# Varying a nanobody against a DUF2218 domain-containing protein

The target is a DUF2218 domain-containing protein from Actinomycetaceae.

Target sequence: MESVATVTTSRAARYGKQLAAHMGRRISASWDGESGSLEFSDSCAVGLHASDEALTMSLKCPSDEIGHFESVIGRHLARFGAREALTVCWIRDDGSEGTTQGPFTPESKPAG

Starting nanobody, numbered sequentially along the chain: QVQLQESGGGLVQAGGSLRLSCAVSGISVSESDMYWYRQAPGKQRELVAIIYYDGFKDYADSAKGRFTISRDNTKNTVYLQMDNLKPEDTAVYYCNADYQTRDYWGQGTQVTVSS

All structures and all shifts in binding described here are computational predictions, unconfirmed by experiment.

## 1. Y52L and Q100R

This variant is predicted to bind far worse than the starting design. Originally, Y52 in the nanobody's CDR2 rests against target H68 and V72, and Q100 in CDR3 lies along target R79. The variant cannot be placed reliably, so its contacts are unknown. Losing the aromatic ring could hurt, as could putting an arginine beside R79.

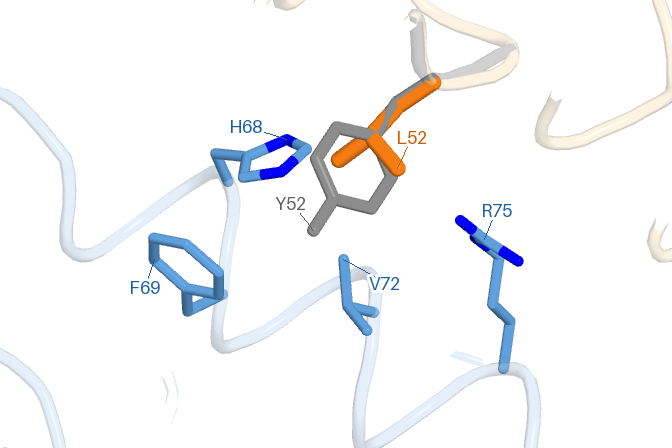
Y52L laid onto the earlier pose near target H68, F69, V72 and R75, with the old side chain gray, the new one orange and target residues blue. Here and below, any dashes link polar atoms that lie close in one sampled model; the text follows the consensus of the predictions, so the two can differ.

## 2. Y53I and T101V

Together these changes are predicted to stabilize the complex greatly. In CDR2, I53 gives up the tyrosine's hydrogen bond to target S71 but still leans on R75. In CDR3, V101 meets target H76, R79 and F80, as threonine did. Trading a hydroxyl for a methyl plausibly suits that partly aromatic helical surface. Nanobody R102 also gains a salt bridge to target E107. Neither change can be credited alone, and both carry forward.

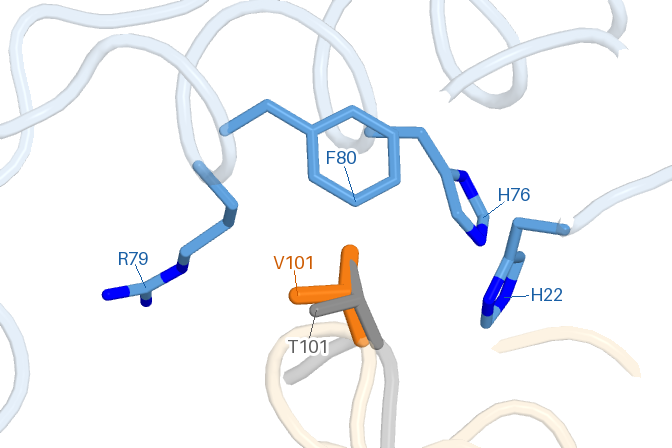
T101V with target H22, H76, R79 and F80.

## 3. F56S and D103Y

The pair is predicted to bind much worse than the best design so far. Serine removes a CDR2 ring that covers target E65, H68 and F69, while tyrosine removes a CDR3 carboxylate paired with target R25 and R26. No dependable pose emerges. Losing that charge pairing is a plausible cause, though the effects cannot be separated.

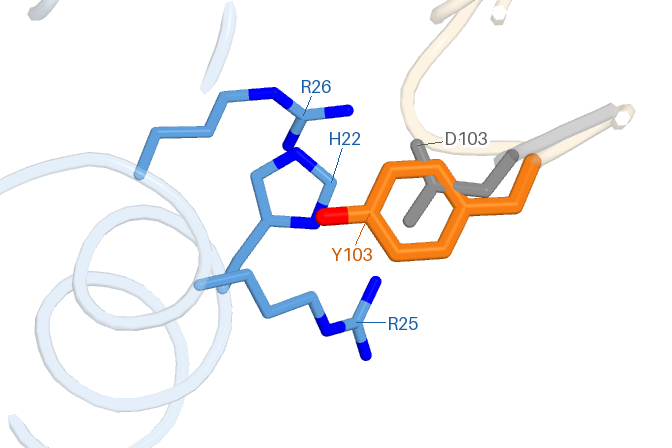
D103Y laid onto the earlier pose near target H22, R25 and R26.

## 4. D54T

D54T is predicted to destabilize the complex. At this CDR2 position, aspartate and threonine both touch target H68 and hydrogen-bond to it, so the contacts do not explain the loss. A carboxylate may simply be the better partner for the histidine, and D54 stays.

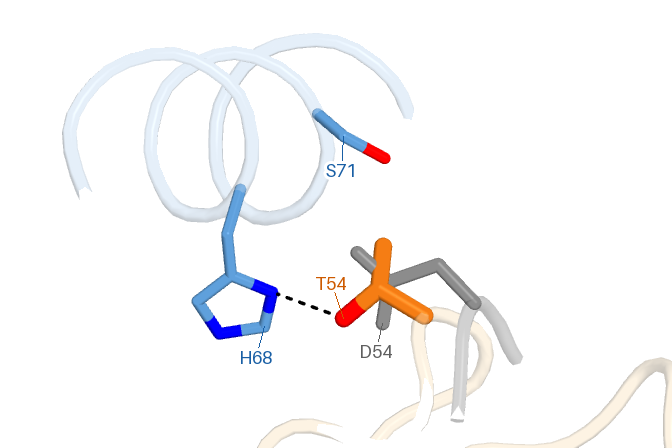
D54T with target H68 and S71.

## 5. G26E and D98S

With these changes, the nanobody is predicted to bind far worse. Its G26, in CDR1, only grazes target P110. D98 in CDR3 is much more involved, hydrogen-bonding to target H22 and H76 and forming a salt bridge with target R26. A short, neutral serine is unlikely to sustain that network, but the variant's pose is too uncertain to check, and G26E may contribute.

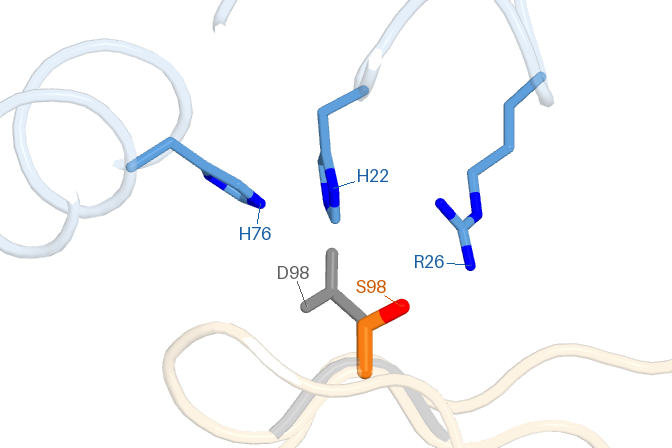
D98S laid onto the earlier pose near target H22, R26 and H76.

## 6. G26A and D33G

These CDR1 changes are predicted to destabilize the complex severely, and no trustworthy pose results. Glycine at 33 removes the side chain that forms a salt bridge with target R75. Alanine at 26 adds only a methyl near target P110, although replacing a glycine can constrain a loop. The lost salt bridge is the more obvious suspect.

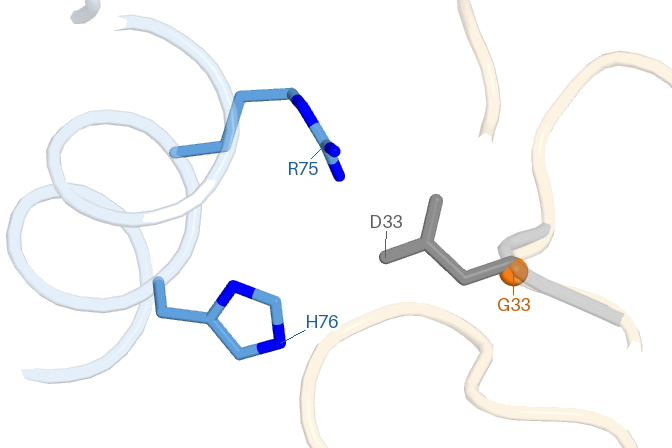
D33G laid onto the earlier pose near target R75 and H76.

## 7. D33F and D98E

The variant is predicted to bind much worse. Phenylalanine cannot replace the charge that D33 offers target R75. Glutamate keeps the charge of D98, but its extra methylene could misplace the carboxylate among target H22, R26 and H76. Without a reliable model of the bound variant, both explanations remain inferences.

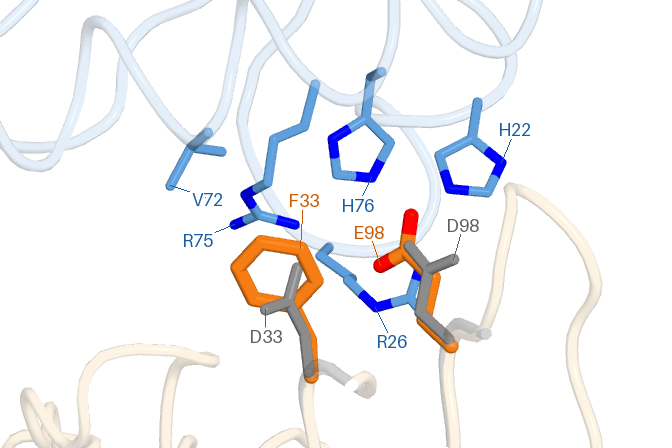
D98E and D33F laid onto the earlier pose near target H22, R26, V72, R75 and H76.

## 8. Y35R and I53V

A large destabilization of the complex is predicted for this pair. Y35 in CDR1 lies against target R26 and hydrogen-bonds to it. Arginine keeps the contact but brings positive charge against positive charge. Nanobody N96 also loses its hydrogen bond to R26, and nanobody F56 leaves target F69. Since V53 still touches target R75, repulsion at position 35 seems the likelier cause.

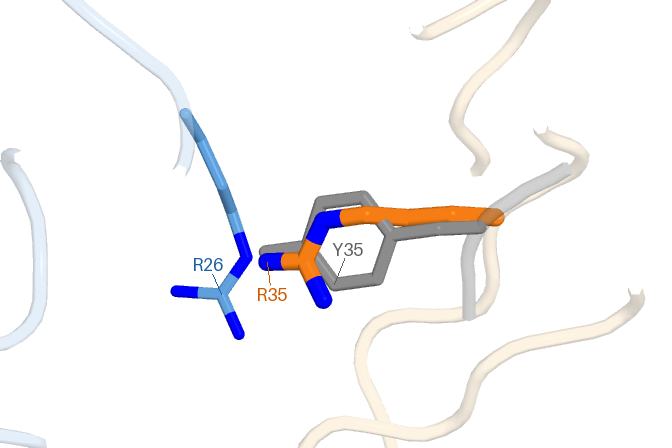
Y35R with target R26.

## 9. D58M

D58M is predicted to bind better. The aspartate, in CDR2, makes no lasting contact with the target, whereas methionine reaches target F69. Its flexible, nonpolar side chain suits an aromatic neighbor, so the gain probably comes from extending the hydrophobic contact. M58 joins I53 and V101 in the best design so far.

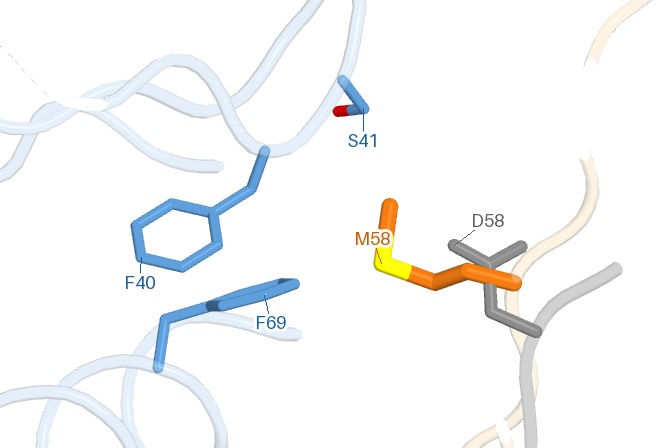
D58M with target F40, S41 and F69.

## 10. D33Y

On its own, this change is predicted to destabilize the complex greatly. Tyrosine finds new contacts with target V72 and H76, but the salt bridge to R75 is gone. The added packing evidently does not repay the lost charge pair, which also fits the paired variants carrying glycine or phenylalanine here.

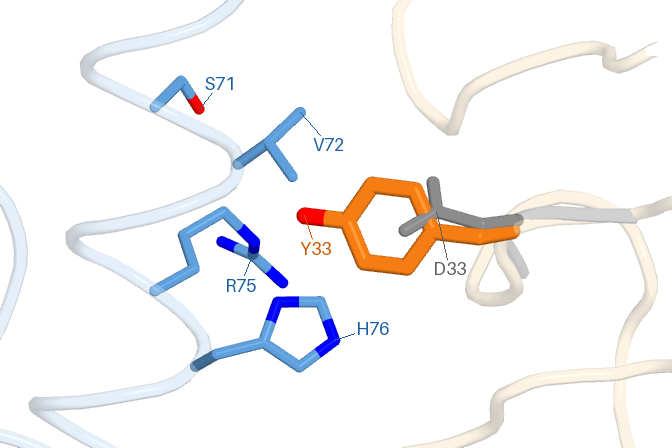
D33Y with target S71, V72, R75 and H76.

## 11. Y52Q and R102V

This combination is predicted to bind far worse. Glutamine at 52 still reaches target V72 but loses the tyrosine's contact with H68. In CDR3, R102 by now only brushes target E107, and valine has no steady partner. That contact looks marginal, so I suspect the missing ring at 52.

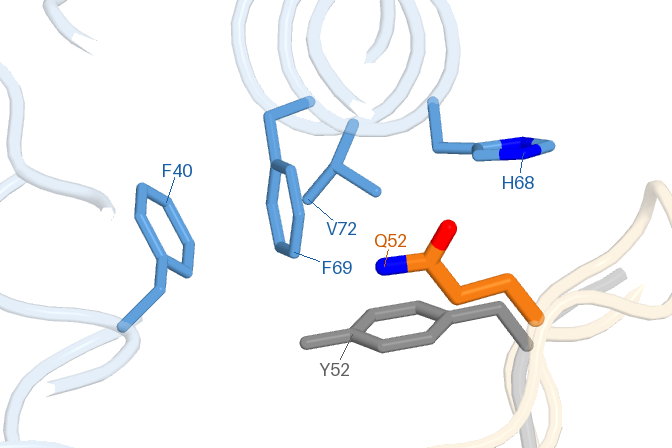
Y52Q with target F40, H68, F69 and V72.

## 12. Y52S

Serine at 52 is predicted to bind far worse as well. It hardly reaches target H68 and loses V72, and nanobody D61 ends up near the like-charged target D42. This single change shows that position 52 matters. Taken with the leucine and glutamine variants, it suggests that this helical surface wants a broad aromatic ring.

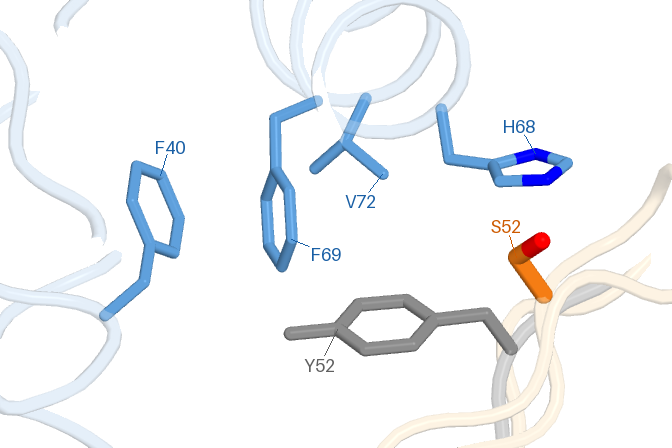
Y52S with target F40, H68, F69 and V72.

## 13. D103E

D103E is predicted to bind about as well as the best design so far. Glutamate preserves the salt bridges to target R25 and R26 and adds some packing against R26. The long, flexible arginines can probably accommodate either length of acid. With no clear gain, D103 is retained.

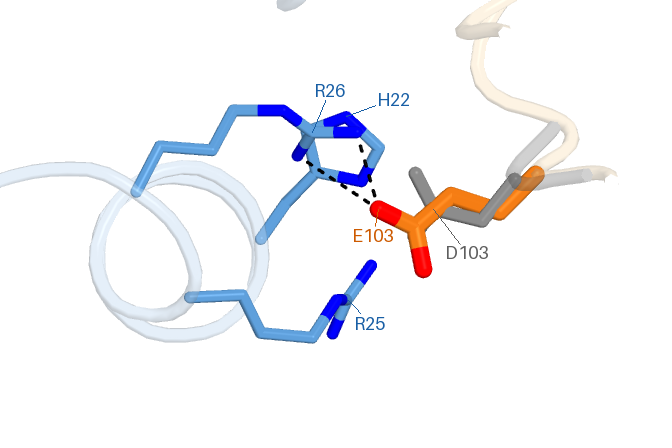
D103E with target H22, R25 and R26.

## 14. Y35H and F56L

The predicted stability of the complex is essentially unchanged. Like tyrosine, H35 touches and hydrogen-bonds to target R26, and framework residues Y37 and L47 now engage that arginine too, by a hydrogen bond and by packing respectively. L56 keeps target H68 but loses E65 and F69. Both changes may be harmless, or a gain may offset a loss. Neither is kept.

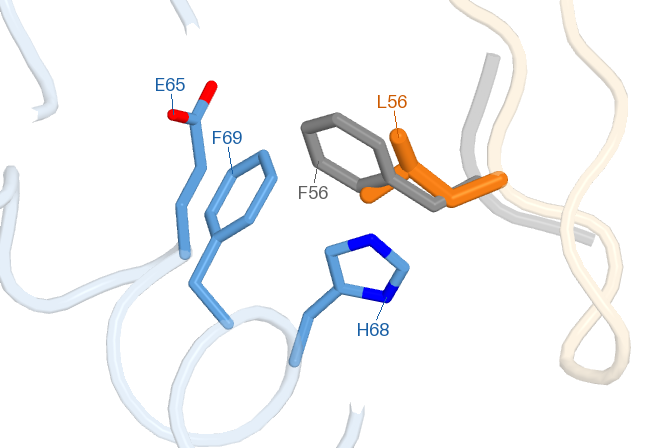
F56L with target E65, H68 and F69.

## 15. Y35Q and R102T

These changes are predicted to stabilize the complex. Q35 keeps the hydrogen bond and packing with target R26. Nanobody N96 loses its bond to that arginine, but Y37 gains one and L47 moves into contact. As with histidine, a smaller neutral side chain at 35 may let the framework close around R26. T102 gives up only a faint contact with target E107. The individual contributions are unresolved, and both changes carry forward.

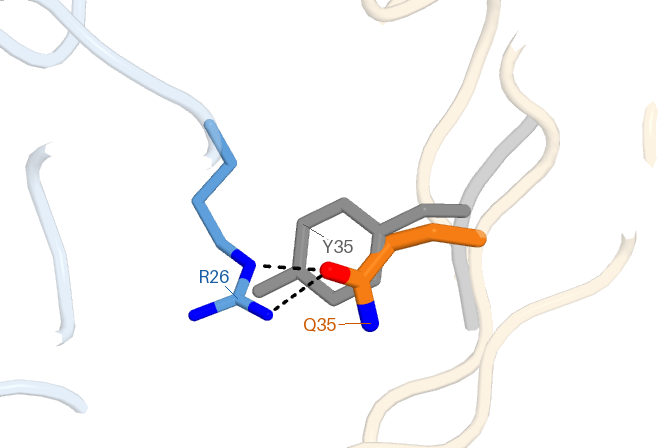
Y35Q with target R26.

## 16. I53F

Phenylalanine at 53 is predicted to bind worse. It lies against target R75 just as isoleucine does, so the contacts offer no clear reason. Tyrosine was also replaced here in an improved variant, which hints that an aliphatic side chain fits better than a ring. I53 stays.

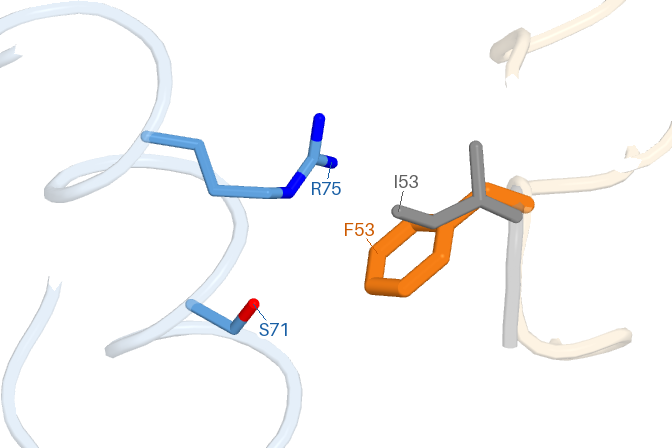
I53F with target S71 and R75.

## 17. F56K

F56K is predicted to leave binding roughly where it was. Lysine loses target F69 but still runs along E65 and H68, adding a salt bridge to E65. Nanobody Q100 also picks up target S108. The new charge pair may balance the lost aromatic contact, and F56 is kept.

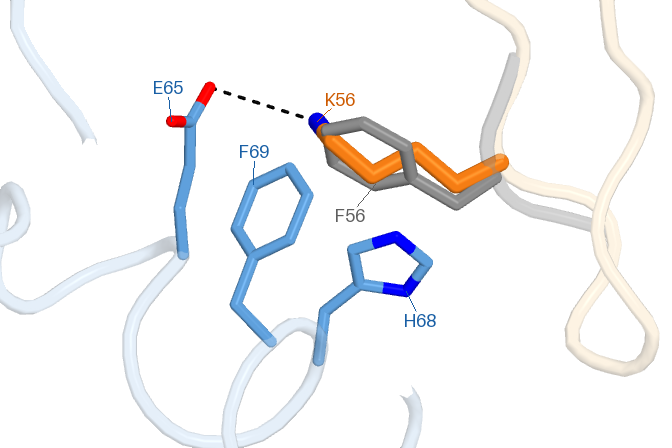
F56K with target E65, H68 and F69.

## 18. D98F and Y104S

The variant is predicted to destabilize the complex severely. F98 touches target H22 and H76 but loses the aspartate's hydrogen bonds to them and its salt bridge to R26. S104 drops a glancing contact with target P110. Elsewhere, nanobody I27 leaves P110, Y37 loses its bond to R26, and V101 leaves H76. Disruption of the polar network at 98 seems the likeliest origin, though it is not isolated.

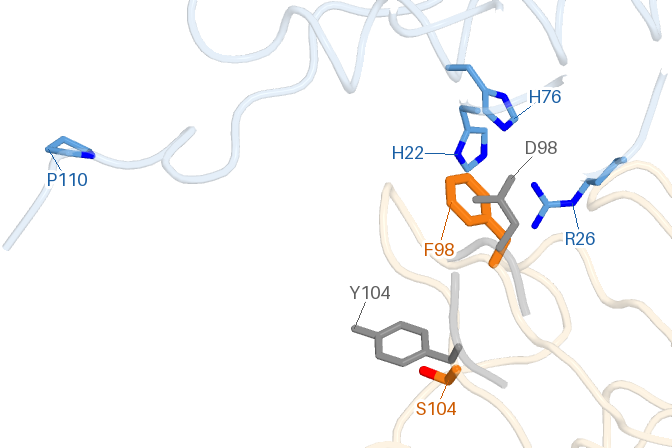
D98F and Y104S with target H22, R26, H76 and P110.

## 19. V101I and D103Q

Here the nanobody is predicted to bind much worse. I101 keeps valine's contacts with target H76, R79 and F80. Q103 touches target H22 and R25 but cannot form the salt bridges to R25 and R26. Target R26 changes partners, losing hydrogen bonds from nanobody Q35 and Y37 while meeting I50 and pairing with D33. Since glutamate was tolerated at 103, lost charge is the probable cause, although extra bulk at 101 may contribute.

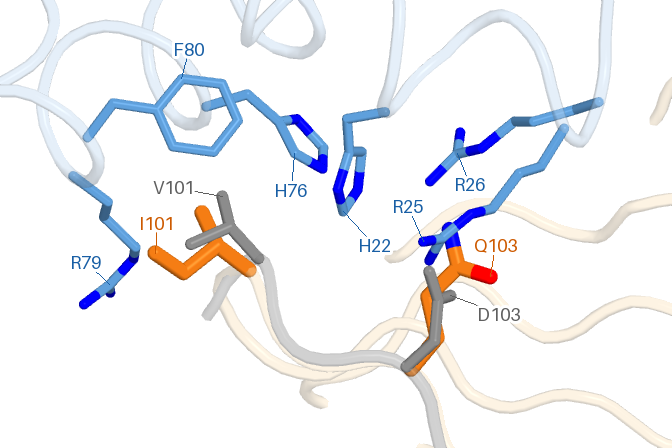
V101I and D103Q with target H22, R25, R26, H76, R79 and F80.

## The resulting design

The best design overall comes from variant 15 and carries Y35Q, Y53I, D58M, V101 in place of threonine, and R102T. It is predicted to bind far better than the starting nanobody, with a confidently modelled interface.

Final sequence: QVQLQESGGGLVQAGGSLRLSCAVSGISVSESDMQWYRQAPGKQRELVAIIYIDGFKMYADSAKGRFTISRDNTKNTVYLQMDNLKPEDTAVYYCNADYQVTDYWGQGTQVTVSS

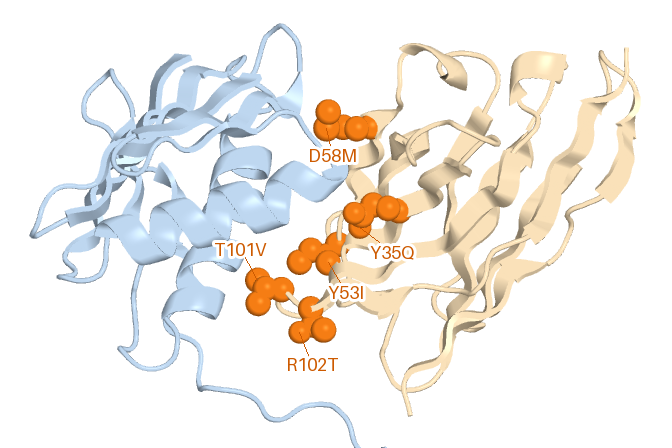
The final complex, with the target pale blue, the nanobody pale orange and side chains that differ from the start as orange spheres.

## What this target wants from a binder

The predictions favor acidic side chains facing the target's helical arginines: D33 for R75, D98 for R26 and the histidines H22 and H76, and aspartate or glutamate at 103 for R25 and R26. The evidence is most direct at 33, since 98 was only changed in pairs. Target R26 also appears to suit a neutral hydrogen-bonding residue at 35, supported by framework Y37 and L47.

Around that polar network, the models favor fitted packing: Y52 against target H68 and V72, I53 against R75, M58 against F40 and F69, and V101 against H76, R79 and F80. Aspartate is preferred to threonine at 54, beside target H68, while position 56 accepts lysine as well as phenylalanine. Nanobody Q1, V2, I27 and Y99 meet the target's C-terminal tail, but their importance is untested.

The predictions argue against neutralizing the acids at 33, 98 and 103, placing positive charge at 35, removing the ring at 52 or introducing one at 53. Added hydrophobic contact helps where it recruits an idle position, as at 58, but does not appear to compensate for a lost salt bridge.